Antibody Fv variants against a y4mF-family transcriptional regulator

Target, a transcriptional regulator of the y4mF family from Eubacteriales (possibly one domain of it): MLASVKNDKVKIGDNLRIVREEKSLTQEKLAEKMDVDRQTVYRMEKGNYSMETFLVATLVLKVNLQDLLPKRYVHIEAEKSESQVDNICNEIRQMPEQDQAFVVGAMQNAKEYLEFTKKQKH

Starting antibody Fv, heavy and light variable domains: VH: QVQLQESGAELVRPGASVKLSCKASGYPFALHYMNWVKQRPGQGLEWIGNINPGNGETNYNQKFKDKATLTVDKSSNTAYIQLSSPTSEDSAVYYCTRNTVKNSYWGQGTTLTVSA VL: DIQLTQSPALMSASPGEKVTMTCSASSSVDNVYWYQQKPRSSPKPWIYLTSKLASGVPARFSGSGSGTSYSLTISSMEAEDAATYYCQQDYEEPLTFGGGTKLELK

Folding the sequences together gives this model.
Amino acid sequence: MLASVKNDKVKIGDNLRIVREEKSLTQEKLAEKMDVDRQTVYRMEKGNYSMETFLVATLVLKVNLQDLLPKRYVHIEAEKSESQVDNICNEIRQMPEQDQAFVVGAMQNAKEYLEFTKKQKH
Amino acid sequence: QVQLQESGAELVRPGASVKLSCKASGYPFALHYMNWVKQRPGQGLEWIGNINPGNGETNYNQKFKDKATLTVDKSSNTAYIQLSSPTSEDSAVYYCTRNTVKNSYWGQGTTLTVSA
Amino acid sequence: DIQLTQSPALMSASPGEKVTMTCSASSSVDNVYWYQQKPRSSPKPWIYLTSKLASGVPARFSGSGSGTSYSLTISSMEAEDAATYYCQQDYEEPLTFGGGTKLELK
């Protein structure tokens, strides 16, 4: 159990590194934003960190905790019909902004068409 | 306000183990590595190592790995350096430091004299 | 280990003179930090992230550099600037300091 959790801490640290790099931040820049030294960020990314340090990093990086955790710690509640809409919304959020605008516009057009057809059926 | 208060000057004989202290206040002690730095008279600064007070993890400069032992007491916000088998080469001022990218806080230094 | 070599080891300047000292790294680092130390006192943070002045440091000080070559400059020497200046890297462990540049008032 404990050895498995230590491996999970290493994976979480590596995920933090990946998020930092995706945001084009150096370890020094992240450390500056966290008000710590560079060594704190370096060690955290290797899996050596306190809960407090981990939480500060997630706040500064503006990353969701579940996106950092191994899947076995992510407990998803039962699927609901709204979850299908939520999934589609999440897919749209992952698109570039111009693609988001295009898809949202298409959805609005489809909604207007459906409202029109309801008026025609009478 | 961040303060690092080091213990007073020590005079020891060669081979007599010595332990120096650094009491921290004014910041979250467990969040910041505590570093130790050696300065011999008229010479530069050498990083000895650091300790994570949150979990006790230590990282040493290889030069000092067999000389220095870093510990902390979280209940008193105090960091310690123990020097084993001191020789005249260990006579120096020892600083504790707590650093962030923007700020570096240093204790006042503890002078250690190793004299036959 | 990354060695930091400071030059010159000792220098003098008259009030009003421009002062420049250098810090050379044995391999590339991202940034250096500078400290000022006066006799019987602990080092004081002076410049962080190569070019940013620590709190309370006079505007006559500046830092620059990249890679392996860094410098600290005083645009106009004042008597209170007489001290020893150290550069430091935190790019990799062990953290290392330069040997220092002692600046004296002429």

Every structure here is a model, and every shift in binding is a computed prediction, not a measurement. Residues are numbered sequentially along each chain as shown.

The first variant takes the starting design as its template and carries heavy P28F/G56D. It scores above the template and replaces it. Heavy Pro28, in the first heavy-chain loop, has no steady target contact, whereas Phe28 rests against Glu52 on a target helix. Asp56, in the second loop, touches nothing steadily, as Gly56 did before it. Nearby, heavy Leu31 reaches Val36, and the Asn55 side chain hydrogen-bonds to the backbone of Tyr49, while light Asp30 gives up its salt bridge with Arg38. The broad aromatic ring probably helps by covering surface that proline leaves bare, though the two substitutions are not separated.

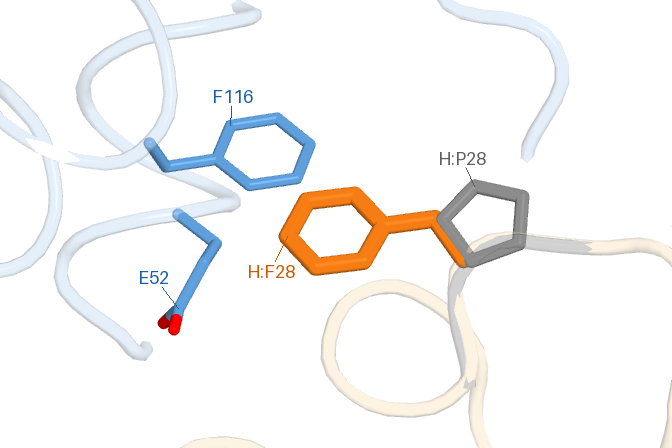
Close-up of heavy P28F, with the old binder laid onto the new pose: old side chain gray, new one orange, and target residues Glu52 and Phe116 blue. Dashes in these pictures mark polar contacts in a single prediction; the discussion ignores those that don't recur across predictions.

Next comes heavy A30N/E57D/N99D with light E92D. This variant scores below the template, which stays as it was. Asn30 gains a hydrogen bond to Glu52 where Ala30 only grazes it, and Asp57 gains a salt bridge with Arg43 and a hydrogen bond to Asn48, where Glu57 merely lies against Asn48. In exchange, heavy Asn59 loses Arg43 altogether. Heavy Asp99 makes only marginal contact with Asp37, and light Asp92 loses the slight touch Glu92 had on Arg38. An added acid near Asp37 may be unfavorable, but the contacts do not show which substitution is to blame.

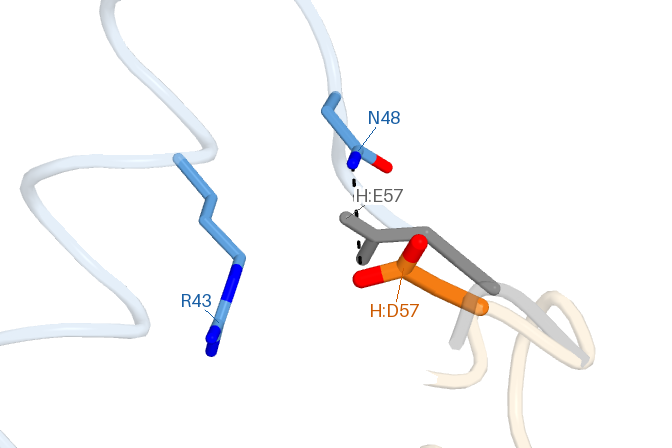
Close-up of heavy E57D, with target residues Arg43 and Asn48.

Another variant combines heavy Y33I/G54A/N99Q with light Y91R, and it ranks lower than the template, which is kept. Heavy Tyr33 lies against Thr40 and Arg43 on a target helix; Ile33 has only marginal contact there. Ala54 still skims Ser50 but no longer Glu52, and Gln99 does little more than brush Asp37. Light Tyr91 hydrogen-bonds to Arg38 through its backbone; Arg91 loses that bond and sets its positive charge close to Arg38's. That repulsion is a likely part of the cost, although four changes arrive together.

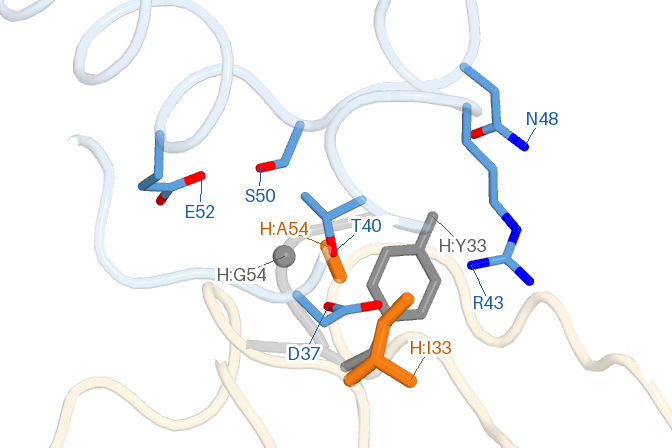
Close-up of heavy Y33I and G54A, with target residues Asp37, Thr40, Arg43, Asn48, Ser50 and Glu52.

Heavy E57D is then tested by itself. The modelled interface improves, and Asp57 joins the template. Glu57, in the second heavy-chain loop, only leans on Asn48; the shorter Asp57 forms a salt bridge with Arg43 and a hydrogen bond to Asn48, at the price of Asn59's hydrogen bond to Arg43. Both side chains are acidic, so the gain seems to come from length rather than charge. Because the substitution stands alone, the credit is its own, and the shortfall of the earlier variant that included it must involve its other changes.

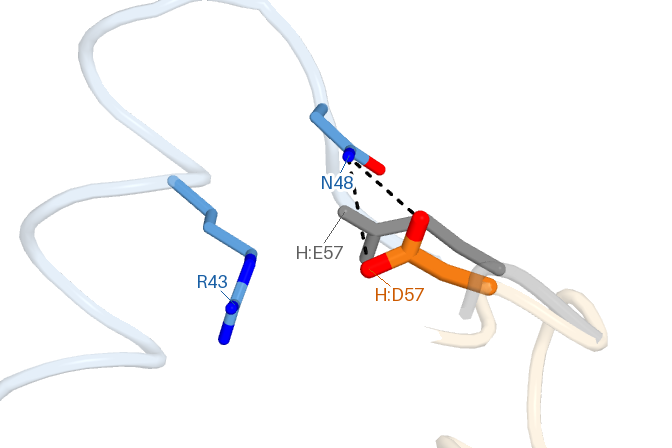
Close-up of heavy E57D, with target residues Arg43 and Asn48.

The following variant carries heavy F28L/N52T/N103W and light E93D. It falls far behind the template in the prediction, so nothing is carried forward. Leu28 still rests on Glu52, and light Asp93 keeps the salt bridge with Arg43 while exchanging Glu93's packing against Gln39 for a hydrogen bond. Thr52 and the bulky Trp103 find no steady contact. Heavy Asp57 loses its salt bridge with Arg43, and light Asp90 its backbone hydrogen bond to Gln39. The large tryptophan may disturb its surroundings, but the substitutions cannot be told apart.

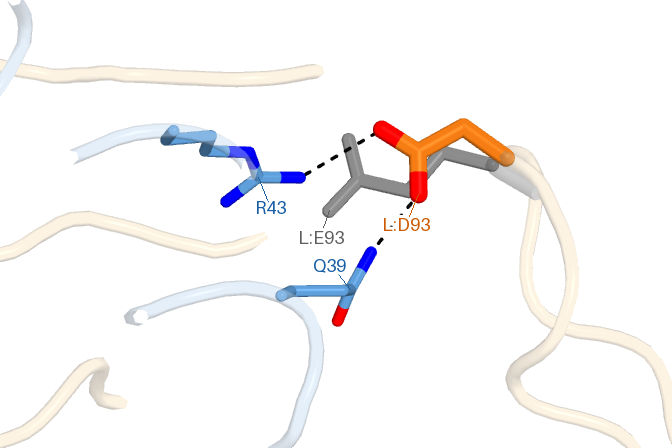
Close-up of light E93D, with target residues Gln39 and Arg43.

Heavy A30R/N55A/T100V/K102H follows, and it is predicted to diminish binding severely; the template holds. Arg30 builds a salt bridge with Glu52, yet much else goes. Ala55 cannot make Asn55's hydrogen bond to the Tyr49 backbone, Val100 keeps its place against Asp35 and Val36 but loses Thr100's hydrogen bond to Asp35, and His102 leaves Glu32, which Lys102 had covered. Asp57 also drops both Arg43 and Asn48. Loss of polar side chains that had partners is a plausible reason, shared among several positions.

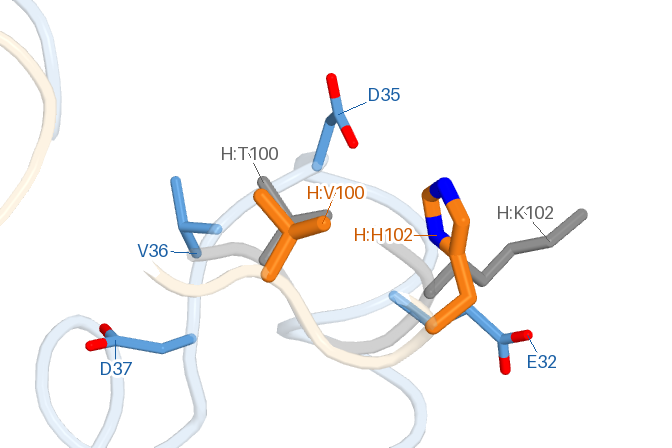
Close-up of heavy T100V and K102H, with target residues Glu32, Asp35, Val36 and Asp37.

With heavy A30L alone, the variant scores level with the template, which is retained. Ala30 and Leu30 both rest against Glu52, and the one addition is a hydrogen bond from heavy Asn55 to Asn48. The extra greasy bulk probably gains little because its neighbor is a charged side chain.

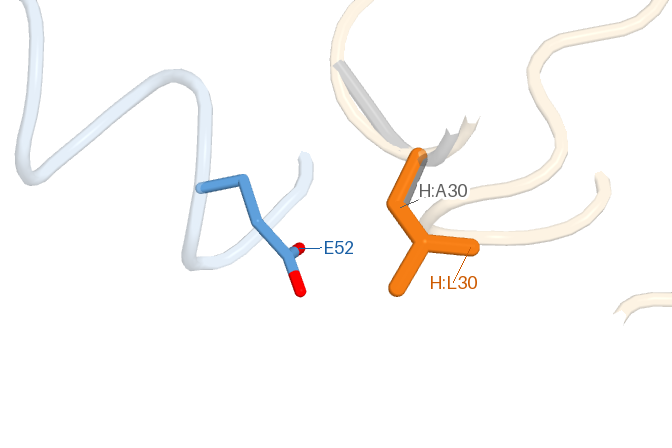
Close-up of heavy A30L, with target residue Glu52.

Heavy L31S, also alone, comes out behind in the prediction, and the template keeps Leu31. In the first heavy-chain loop, Leu31 nestles among Val36, Glu52, Thr53 and Val56; Ser31 only skims Val36 and Thr53. Asn59 regains a hydrogen bond to Arg43, but that does not make up the difference. Serine is small and polar, so it likely cannot replace leucine's hydrophobic contact with the two valines.

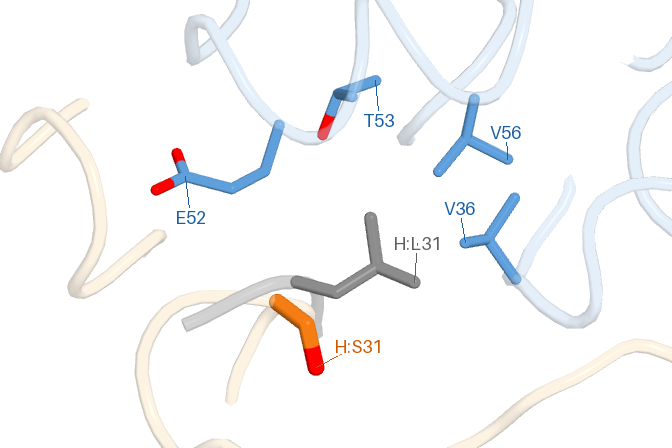
Close-up of heavy L31S, with target residues Val36, Glu52, Thr53 and Val56.

The next variant pairs heavy G54K with light Y91D. It scores far below the template, which does not change. On paper the contacts look richer: Lys54 forms a salt bridge with Glu52 and lies on Ser50, and light Asp91 forms one with Arg38, though it also sits near the like-charged Glu28. Meanwhile heavy Ala30 leaves Glu52, and Leu31 leaves Val36 and Val56. The loss of that hydrophobic contact may outweigh the new charge pairs, with neither substitution singled out.

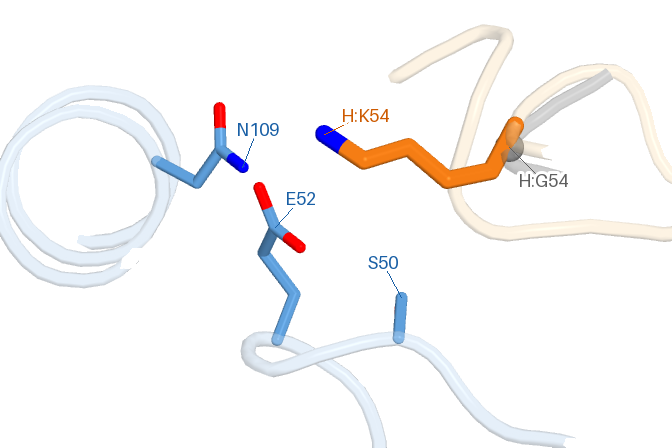
Close-up of heavy G54K, with the old binder laid onto the new pose and target residues Ser50, Glu52 and Asn109.

Heavy F28Y/N55Y/N59W with light D90N is the next combination. It ranks lower than the template, and none of it is kept. The heavy substitutions all add contact: Tyr28 hydrogen-bonds to Glu52, Tyr55 spreads over Asn48, Tyr49 and Ser50, and Trp59 lies on Arg43 and Asn48. Light Asn90, however, loses Asp90's backbone hydrogen bonds to Arg38 and Gln39, while heavy Asp57 loses Arg43 and Asn48, and Lys102 leaves Glu32. The new bulk in the second heavy-chain loop may come at the expense of Asp57's better-matched contacts.

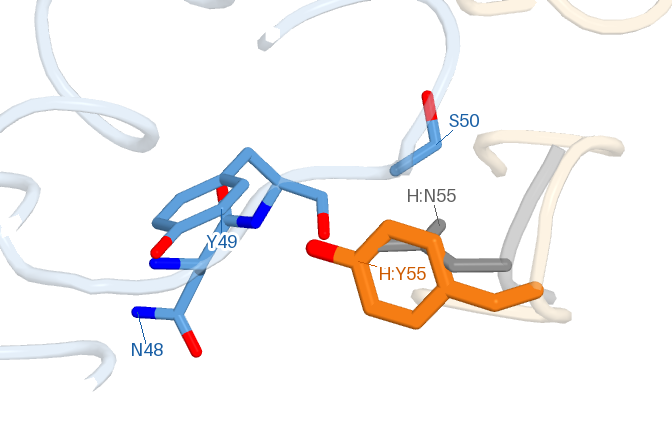
Close-up of heavy N55Y, with target residues Asn48, Tyr49 and Ser50.

Heavy N55E/D57E/T100I then joins light D30S. The modelled interface deteriorates sharply, and the template stands. Glu55 reaches a salt bridge with Lys9 but gives up Tyr49 and Ser50. Glu57 falls back to lying against Asn48, without the salt bridge to Arg43, and Ile100 loses Thr100's hydrogen bond to Asp35. Light Ser30 gains a hydrogen bond to Glu28, where Asp30 had only placed like charge nearby. The return to the longer acid at 57 probably accounts for part of the loss, since the single substitution favored aspartate.

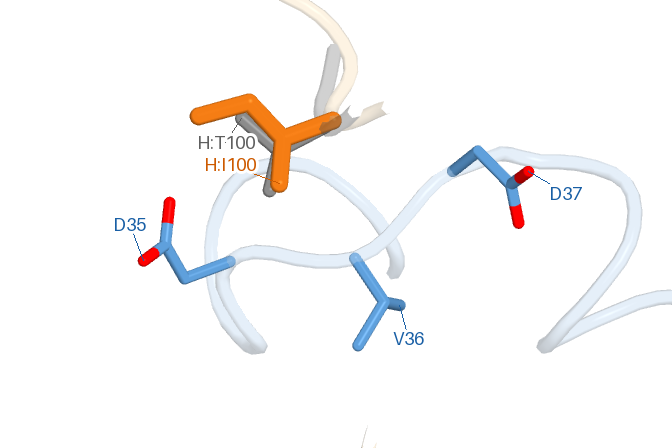
Close-up of heavy T100I, with target residues Asp35, Val36 and Asp37.

Heavy Y33H/G54R/T100E/V101N is predicted to weaken binding greatly, leaving the template in place. Here the modelling does not settle on a reliable arrangement, so no new contacts can be read. What is at stake is clear from the template: Tyr33 against Thr40 and Arg43, Thr100 at Asp35 and Val36, and Val101 against Ala31 and Glu32. Glu100 would bring negative charge toward Asp35, a likely but unproven contributor.

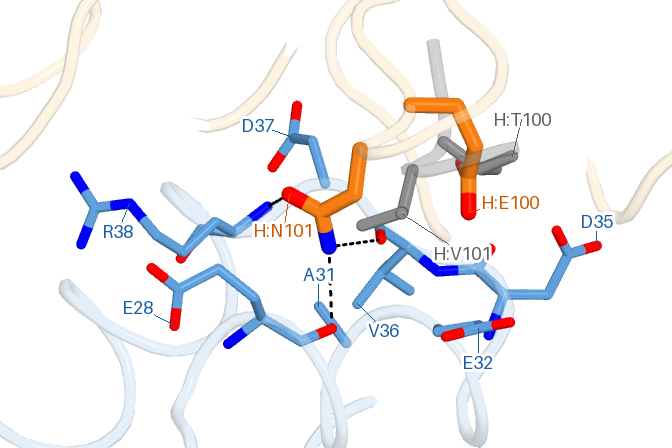
Close-up of heavy V101N and T100E, with target residues Glu28, Ala31, Glu32, Asp35, Val36, Asp37 and Arg38.

The next variant has heavy F28Y and light D30G/E92K/E93L. It comes out ahead in the prediction and becomes the new template. Tyr28 stays against Glu52, much as Phe28 did. Light Gly30 makes no steady contact, but it removes an acid that sat close to Glu28. Lys92 only grazes Arg38 and Gln39, and Leu93 keeps Gln39 while surrendering Glu93's salt bridge with Arg43. Elsewhere, heavy Tyr33 and Asn59 hydrogen-bond to Arg43, and light Asp90 gains a salt bridge with Arg38. Relief of repulsion at Glu28 is one plausible reason, though the gain belongs to the set.

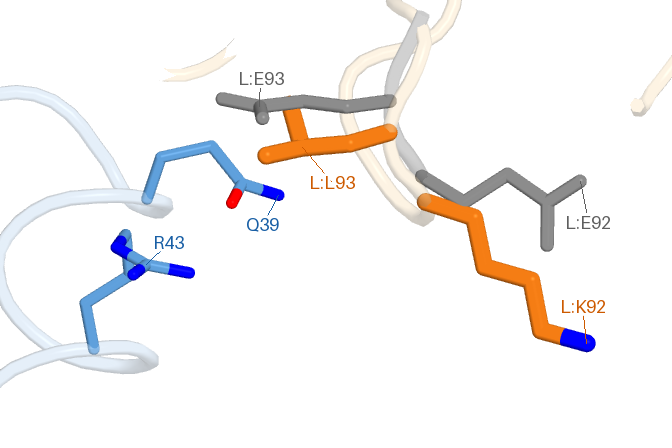
Close-up of light E93L and E92K, with target residues Gln39 and Arg43.

Heavy H32N, tried alone, makes essentially no difference to the predicted ranking, and His32 remains in the template. His32 lies on Val36 in a target loop; Asn32 leaves it and its side chain hydrogen-bonds to the backbone of Asp35 instead. Heavy Arg98 also picks up a salt bridge with Asp35, while Leu31 loses Thr53. New polar contacts seem to offset the packing given up.

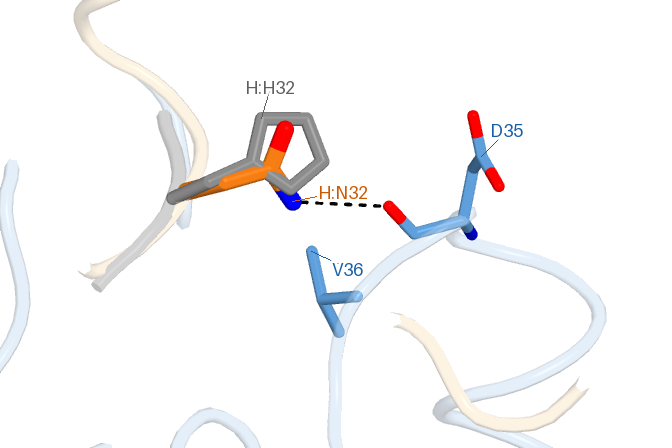
Close-up of heavy H32N, with target residues Asp35 and Val36.

A further variant carries heavy H32Y/N52D/N99D and light L93E. It scores far below the template, which is unchanged. Tyr32 trades Val36 for a hydrogen bond to Asp35, and light Glu93 restores the salt bridge with Arg43. Yet heavy Tyr33 and Asp57 both lose their polar contacts with Arg43, and Leu31 leaves Val36. Asp52 and Asp99 still have only marginal contact. Three added acids may compete for Arg43 or crowd the target's own acids, but the contacts cannot apportion the loss.

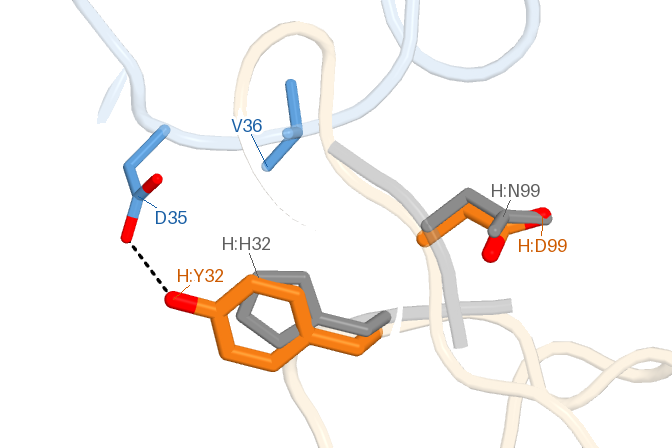
Close-up of heavy H32Y and N99D, with target residues Asp35 and Val36.

Heavy N55E is paired with light Y91L in the following variant, which ranks far lower than the template and is not carried forward. Glu55 gains a salt bridge with Lys9 and still meets Asn48, Tyr49 and Ser50; light Leu91 keeps the backbone hydrogen bond to Arg38. Heavy Tyr33 exchanges its hydrogen bond to Arg43 for packing. These contacts do not explain so large a fall.

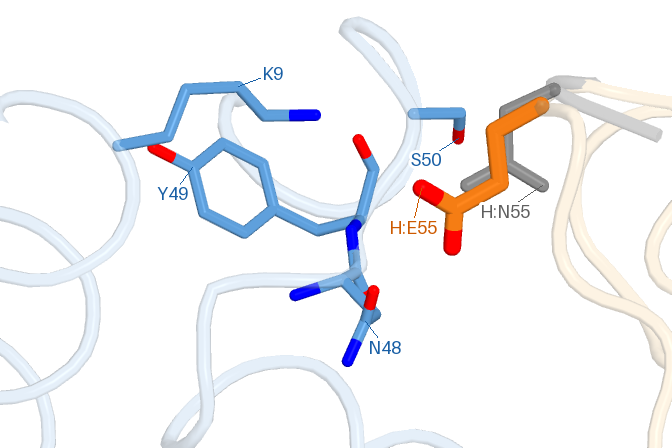
Close-up of heavy N55E, with target residues Lys9, Asn48, Tyr49 and Ser50.

Heavy N59W with light D90E scores about even with the template, which is kept. Trp59 only skims Arg43, where Asn59 hydrogen-bonds to it. Light Glu90 preserves Asp90's salt bridge with Arg38 and the backbone hydrogen bonds to Arg38 and Gln39, though it sits closer to Glu28. Retaining the negative charge probably explains why the change at 90 is tolerated.

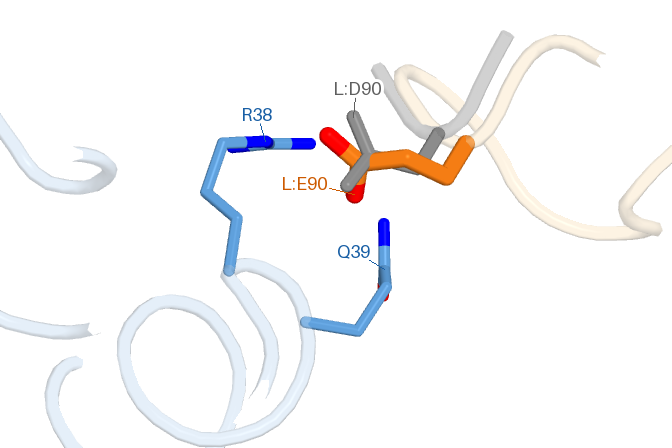
Close-up of light D90E, with target residues Arg38 and Gln39.

The overall best is therefore the template carrying heavy P28Y/G56D/E57D and light D30G/E92K/E93L, which is predicted to bind far better than the starting design.

Final design, heavy and light variable domains: VH: QVQLQESGAELVRPGASVKLSCKASGYYFALHYMNWVKQRPGQGLEWIGNINPGNDDTNYNQKFKDKATLTVDKSSNTAYIQLSSPTSEDSAVYYCTRNTVKNSYWGQGTTLTVSA VL: DIQLTQSPALMSASPGEKVTMTCSASSSVGNVYWYQQKPRSSPKPWIYLTSKLASGVPARFSGSGSGTSYSLTISSMEAEDAATYYCQQDYKLPLTFGGGTKLELK

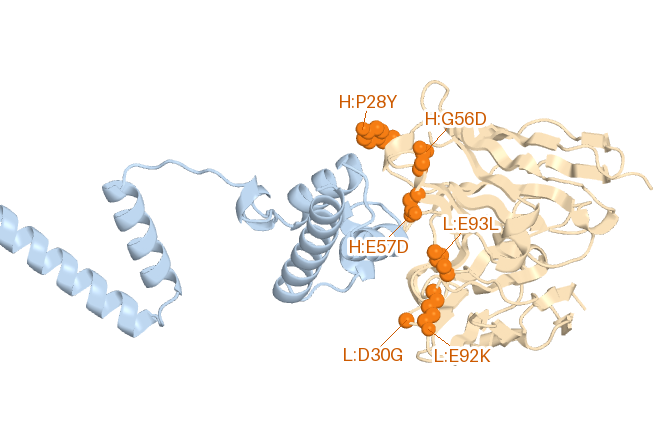
The whole final complex, with the target pale blue, the binder pale orange and the side chains that differ from the start as orange spheres.

What the predictions favor for this target is a heavy chain that joins a greasy contact to well-placed polar ones. The firmest lessons come from single substitutions. Heavy 31 wants a hydrophobic side chain such as leucine against Val36 and Val56, not serine. Heavy 57 wants a short acid, aspartate, for Arg43 and Asn48. Heavy 30 accepts alanine or leucine, and heavy 32 accepts histidine or asparagine.

The rest is less certain, because the changes came in groups. An aromatic at heavy 28, against Glu52, appears in both improved combinations. Tyrosine at heavy 33, asparagine at 55, threonine at 100 and valine at 101 are best left alone, since every variant altering them falls behind. The same holds for glycine at heavy 54, even when a lysine there finds Glu52. On the light chain, an acid at 90 suits Arg38, tyrosine at 91 is the safest choice, and leucine at 93 looks preferable to an acid despite the lost salt bridge with Arg43. Glycine at light 30 avoids placing negative charge beside Glu28.

The main thing to avoid is buying a new salt bridge at the cost of the contacts made by Leu31 and Asp57. Several variants gain charge pairs with Lys9, Glu52 or Arg43 and are still predicted to bind worse.